# A nanobody against a Limnobacter copper-binding protein

The target is a copper-binding protein from Limnobacter.

Target sequence: MKLTTLTKPLLVASFLGLSAIAHAADPNAEVVQGEVKNVLADQGKVTLKHGLIKSMKMPPMTMNYKVKDPAMLKGLQKGDHVEFQLDSDMVIEDIHKK

Starting nanobody, numbered sequentially along the chain: QVQLQESGGGLVQAGGSLRLSCAASGQGYRINFMGWFRQAPGKEREFVALITLSDGRTYYADSVQGRFTISRDNAETTVYLQMNSLKPEDTAVYYCAALATPTGTGLAFDMYWGQGTQVTVSS

Folding the sequences together gives this model.
């Protein structure tokens, strides 16, 4: 019996896992308030000063966060007050100016 | 860049103990916080513990409070996670994390991750 018919499980898992997870917003993800301290567009990052992030027990701090899509950085500037959500890898999956 | 080297994972029976270690190295950065996250199969990565390297202040997830203790080495940038009263639900890949600032700017933290070490708690 030759063949294995499905010789692409890895490819399928790769494409589906990446596409589905990366683009879906989690409606239960904590929304965090923050202030933009810098925009690092060439690195795909934004510097945010924020309070406690309860879901991750992250204390108040100023941190550089990667964004999932560099287009999210458009229109942000130092001093903007924003709401944002992090995925479990600490990457911004949504951010918008208030 | 900050580089993190984890060790100490393994297989242990429920109720047992295990100690994880994470050594940090790197130039041009000051490491301010170190800690641990974990990811069980099919689940999202979750926070476990964090320690402030300047004054030793600690933070824990509710699920591990009282059972796990994070600590640091005075002479090296190394942190430990002592895991006691282990349960099967503690089974996960444990990732060391560091929050560090570039020397000279000091404005904001970058996050760095280790490669992960497996902890398996059998019932």
């Amino acid at each position: 019996m030759k063949l294995t018919t499905l010789t692409k499980p890895l490819l399928v898992a790769s494409f589906l896992g990446l596409s589905a997870i990366a683009h879906a917003a989690d409606p239960n993800a904590e929304v965090v308030q923050g202030e933009v301290k810098n925009v690092l567009a060439d690195q795909g990052k934004v510097t945010l000063k924020h309070g406690l992030i309860k879901s991750m027990k992250m204390p108040p701090m100023t941190m550089n966060y990667k964004v999932k899509d560099p287009a999210m950085l458009k229109g942000l500037q130092k001093g903007d007050h924003v709401e944002f959500q992090l995925d479990s890898d600490m990457v911004i999956e949504d951010i918008h100016k208030k | 860049q900050v580089q993190l080297q984890e060790s100490g994972g393994g297989l242990v029976q429920a109720g047992g103990s295990l100690r994880l270690s994470c050594a940090a190295s790197g130039q041009g950065y000051r490491i301010n916080f170190m800690g641990w996250f974990r990811q069980a199969p099919g689940k999202e990565r979750e926070f476990v513990a964090l320690i402030t390297l300047s004054d030793g202040r600690t933070y824990y997830a509710d699920s591990v409070q009282g059972r796990f203790t994070i600590s640091r080495d005075n002479a090296e940038t190394t942190v430990y996670l002592q895991m006691n009263s282990l349960k099967p639900e503690d089974t996960a890949v444990y990732y060391c994390a560091a929050l560090a600032t570039p020397t000279g700017t000091g404005l904001a933290f970058d996050m760095y991750w280790g490669q992960g070490t497996q902890v398996t708690v059998s019932s």

The structures and binding outcomes that follow are computed predictions, not measurements.

## CDR3 and the target's strands

The first design puts glutamine in place of the binder's Ala108, and it looks like a far worse binder than the starting template in the prediction. Ala108 packs against the target's Thr62 and Met63, whereas glutamine yields no reliable binding arrangement. The longer side chain probably lacks room.

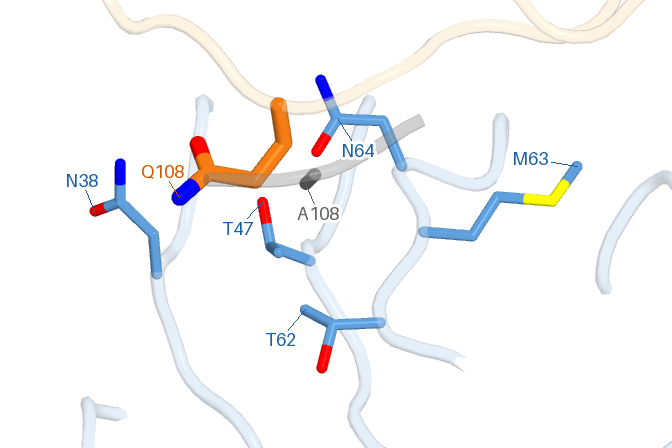
Glutamine in place of Ala108 near target Thr62, Met63 and Asn64, with the old side chain gray, the new one orange and target residues blue. The close-ups each come from a single predicted structure, whose polar contacts are dashed; the text goes by what most predictions agree on, which may be fewer bonds.

With valine in place of Met111, the binder is predicted to hold the target more firmly. Methionine touches the target's Met63 and Met90; valine keeps only Met90. The binder shifts, bringing its Asp110 against target Asn64 and its Trp113 against target Asp89 and Met90. A shorter hydrophobic side chain may let these neighbors settle closer. This design becomes the template.

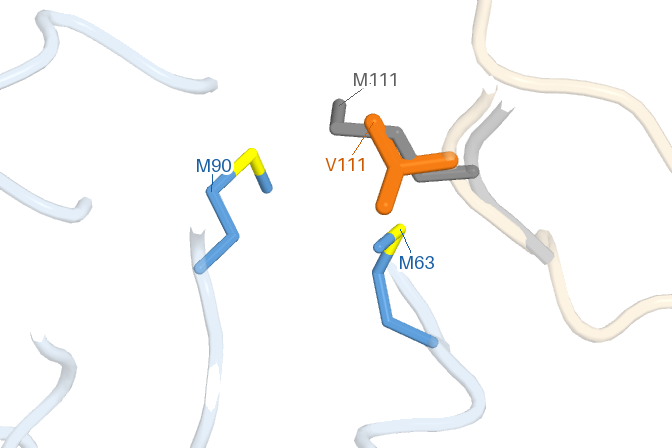
Valine in place of Met111, with target Met63 and Met90.

## CDR2 beside the target's Pro59

The design with tryptophan in place of Tyr59 is predicted to perform worse than the template. Tyrosine only grazes the target's Lys57 and Pro59, while tryptophan rests against both. The binder's Arg45 gains a backbone hydrogen bond to target Ser88, but its Val111 loses target Met90. The larger ring may improve local packing at the expense of the fit elsewhere.

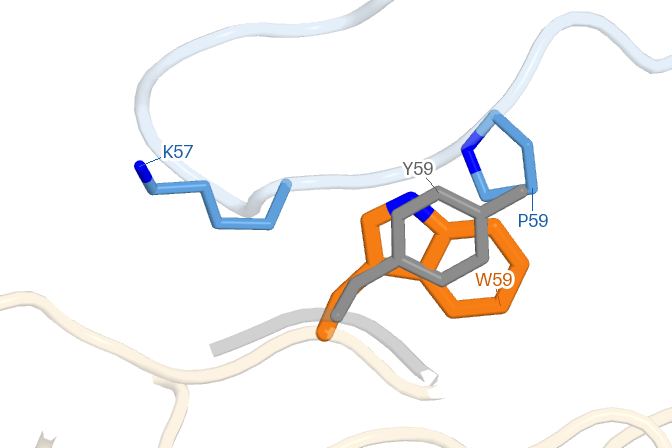
Tryptophan in place of Tyr59, with target Lys57 and Pro59.

## CDR3 along the target's Thr62 to Asn64

Methionine in place of Leu107 leaves predicted binding about as it is. Both hydrophobic side chains merely brush the target's Thr62, so the swap changes little, and the template keeps leucine.

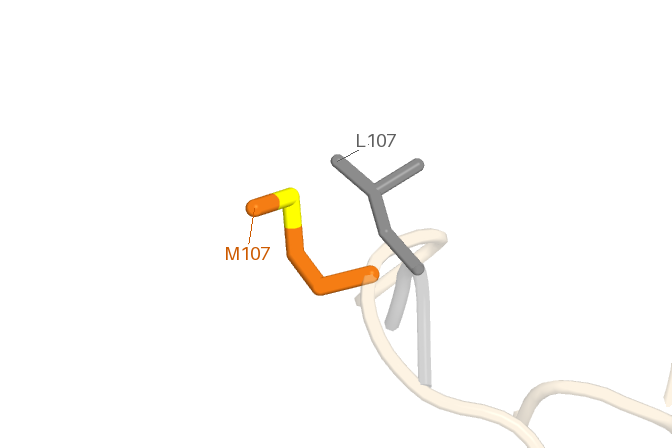
Methionine in place of Leu107, with no target residue close enough to draw.

Should leucine be put in place of Ala108, recognition of the target is expected to deteriorate sharply. Alanine sits against the target's Thr62, but leucine lies against Thr47 instead. The binder's Leu50 and Phe109 gain packing on target Pro59 and Thr62, respectively, yet Phe109 loses its backbone hydrogen bond to Thr62. Extra bulk seems to pry the two backbones apart.

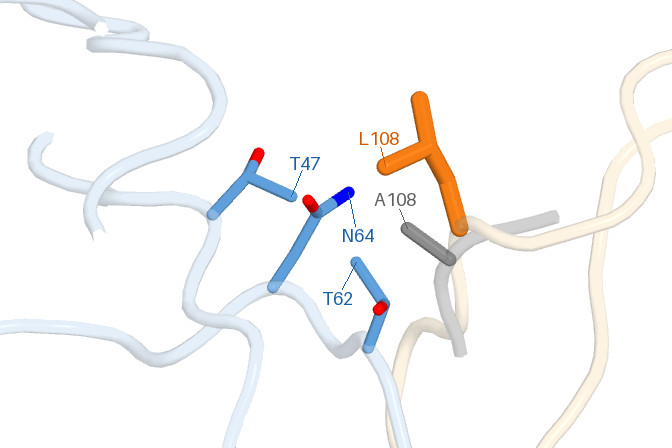
Leucine in place of Ala108, with target Thr47, Thr62 and Asn64.

Modeling suggests that the binder loses affinity with asparagine in place of Asp110. Aspartate forms a salt bridge with the target's Lys45, and both packs against and hydrogen-bonds to Asn64. Asparagine, similar in shape but neutral, keeps only the hydrogen bond. Elsewhere, the binder's Ala108 gains target Met63, while its Tyr60 loses a backbone hydrogen bond to target Lys57. The missing charge is the likeliest cause.

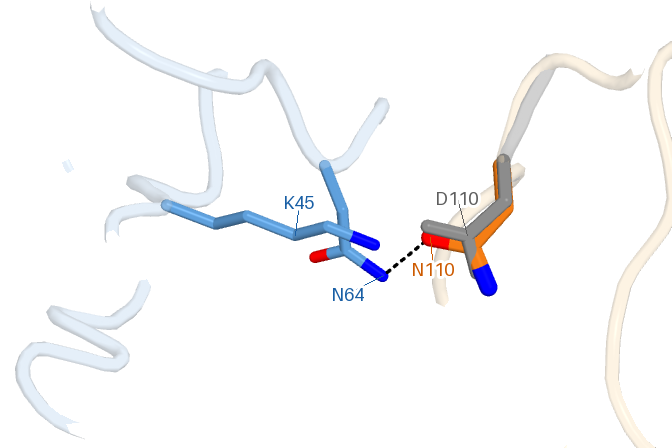
Asparagine in place of Asp110, with target Lys45 and Asn64.

The design with asparagine in place of Val111 looks, by prediction, like a far worse binder than the template. Asparagine reaches the target's Met63 as well as Met90, though the binder's Asp110 stops packing on target Asn64. An amide between methionines probably gives up water without finding good hydrogen-bond partners, so touching more residues need not help.

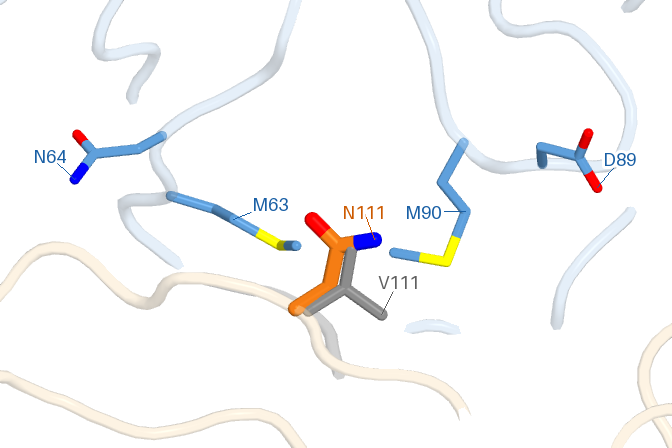
Asparagine in place of Val111, with target Met63, Asn64, Asp89 and Met90.

With valine in place of Phe109, the binder is predicted to hold the target far less firmly. Both residues make backbone hydrogen bonds to the target's Thr62 and Asn64, but phenylalanine covers Met61 and Met63, while valine reaches only Met63. The binder's Arg45 and Leu50 gain contacts, and its Tyr60 and Trp113 lose some. Valine appears too short to span the methionine pair.

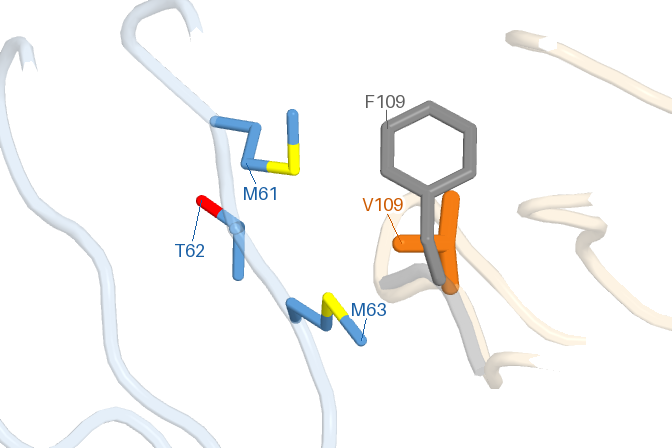
Valine in place of Phe109, with target Met61, Thr62 and Met63.

Against the target, the design with phenylalanine in place of Ala108 is expected to perform far worse than the template. Alanine's fit against target Thr62 gives way to a complex that cannot be placed with confidence. Polar, aliphatic and aromatic replacements have all fared badly here, which points to size as the problem.

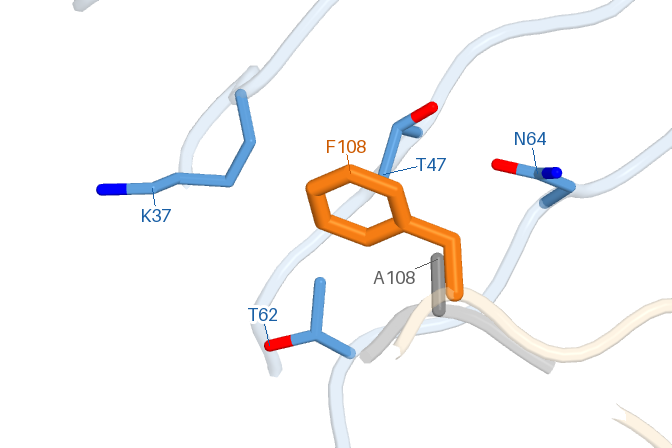
Phenylalanine in place of Ala108, with target Lys37, Thr47, Thr62 and Asn64.

Isoleucine in place of Leu107 does little to predicted binding. Like leucine, it just skims the target's Thr62, so branching seems unimportant here. Leucine stays.

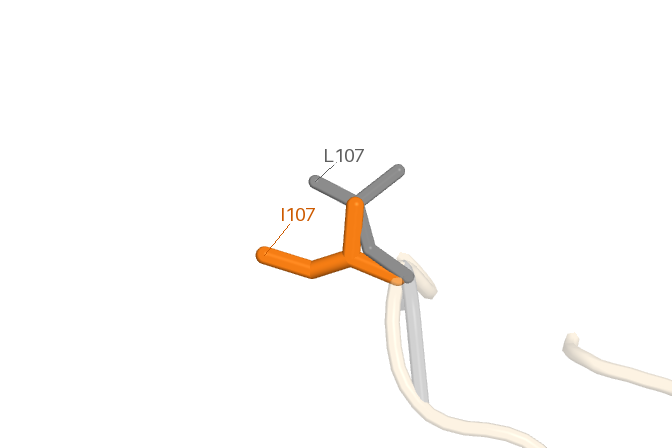
Isoleucine in place of Leu107, with no target residue near enough to show.

Should lysine be put in place of Leu107, recognition is predicted to deteriorate. Leucine's faint touch on target Thr62 disappears, and lysine finds no lasting partner. The binder's Ala108 gains target Met63, but its Phe109 loses that residue and its Trp113 loses target Asp89. Since hydrophobic swaps are tolerated, the charge may unsettle the loop indirectly.

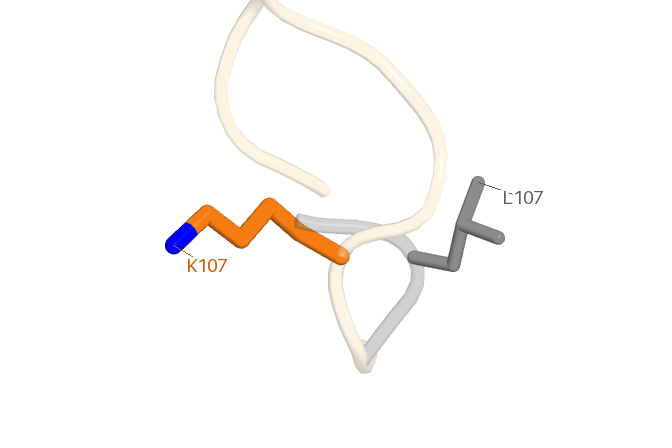
Lysine in place of Leu107, with no target residue within drawing range.

## CDR2 near the target's Met58 and Pro59

Modeling suggests that the binder roughly retains its affinity with valine in place of Leu50. Leucine hardly meets the target's Pro59, and the shorter valine makes no consistent contact. That touch seems to contribute little, and the template is unchanged.

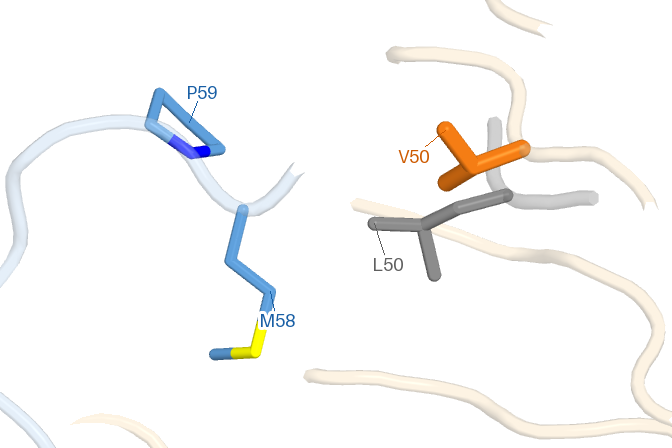
Valine in place of Leu50, with target Met58 and Pro59.

## CDR3 from the target's Lys45 to its Met61 strand

The design with methionine in place of Phe109 looks like a better binder than the template in the prediction. Methionine keeps the packing on target Met61 and Met63 and both backbone hydrogen bonds. The binder shifts, and its Ala108, Asp110 and Val111 stop packing on target Thr62, Asn64 and Met90, respectively. These contacts do not explain the gain, though a long, flexible side chain may nestle among methionines better than a rigid ring. This design becomes the template.

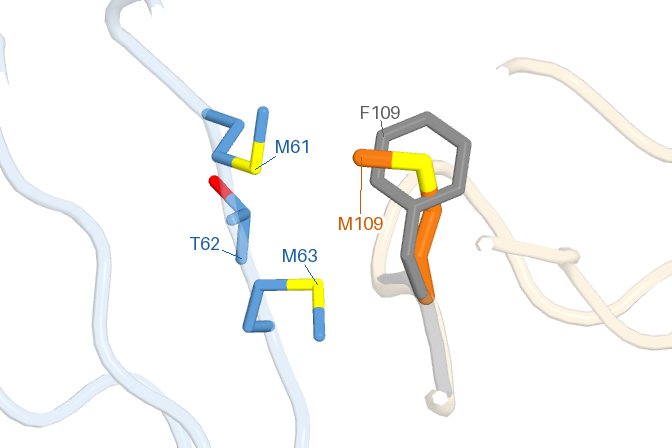
Methionine in place of Phe109, with target Met61, Thr62 and Met63.

With tyrosine in place of Asp110, the binder is predicted to hold the target far less firmly. Tyrosine lies against the target's Lys45 and Asn64 and keeps the hydrogen bond to Asn64, but the salt bridge is gone, and the binder's Trp113 loses target Asp89. As with asparagine, the lost charge probably matters, and bulk may add to the cost.

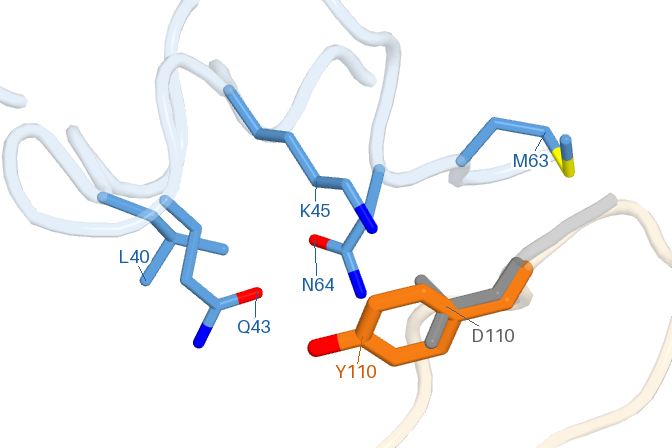
Tyrosine in place of Asp110, with target Lys45, Met63 and Asn64.

The design with glycine in place of Ala108 is expected to perform better than the template. Alanine now only brushes the target's Thr47, Thr62 and Asn64, whereas glycine makes a backbone hydrogen bond to Asn64. Removing the methyl group plausibly lets the backbone approach more closely, consistent with the cost of every larger residue tried. Glycine joins the template.

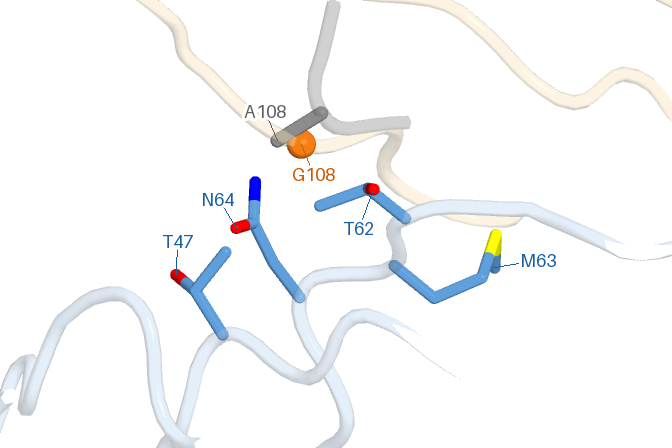
Glycine in place of Ala108, with target Thr47, Thr62, Met63 and Asn64.

Phenylalanine in place of Met109 greatly weakens predicted binding. Both residues pack on the target's Met61 and Met63 and make the same backbone hydrogen bonds to Thr62 and Asn64, so the contacts leave the drop unexplained. The preference for methionine nonetheless holds with glycine next door, and methionine stays.

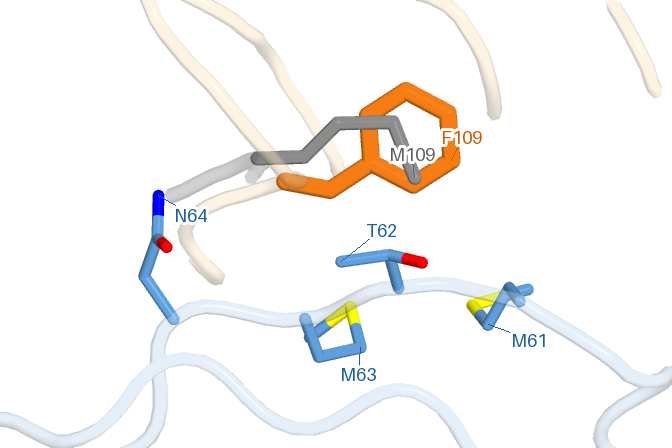
Phenylalanine in place of Met109, with target Met61, Thr62, Met63 and Asn64.

## The whole interface

The best design carries Gly108, Met109 and Val111. It is predicted to bind far better than the starting nanobody, with a confidently modeled interface.

Final sequence: QVQLQESGGGLVQAGGSLRLSCAASGQGYRINFMGWFRQAPGKEREFVALITLSDGRTYYADSVQGRFTISRDNAETTVYLQMNSLKPEDTAVYYCAALATPTGTGLGMDVYWGQGTQVTVSS

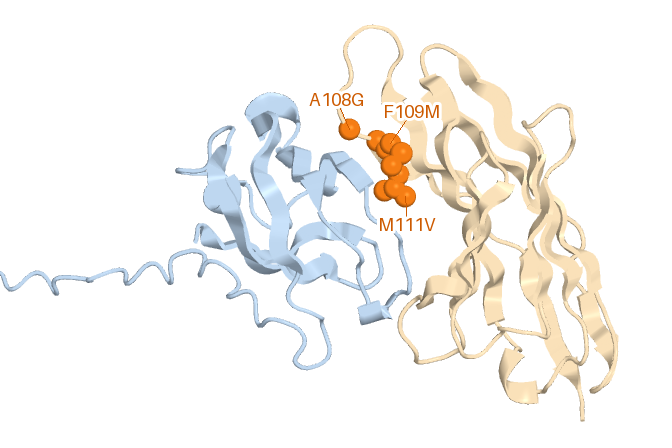
The final complex, with the target pale blue, the binder pale orange and side chains that differ from the start as orange spheres.

The predictions favor a CDR3 whose backbone lies close along the target's strand, hydrogen-bonding to Thr62 and Asn64. They prefer glycine at binder position 108, a long, flexible hydrophobic residue at 109 to cover target Met61 and Met63, and aspartate at 110 to pair with target Lys45. At 111 they favor the small, nonpolar valine, although it no longer packs on the target in the final model.

Around this core, the binder's Phe33 and Leu99 add hydrophobic cover to the target's Met61 patch, while its Tyr59, Phe47 and Trp113 meet target Pro59, Met56 and Met90, respectively. Binder Arg45 and Asp62 form salt bridges with target Asp89 and Lys57. Binder Glu44 sits near the like-charged target Asp26, a possible repulsion left untested.

Binder positions 50 and 107 tolerate the conservative hydrophobic swaps tried. The predictions argue against anything larger than alanine at 108, a short side chain at 109, loss of the charge at 110, a polar amide at 111, lysine at 107 and tryptophan at 59.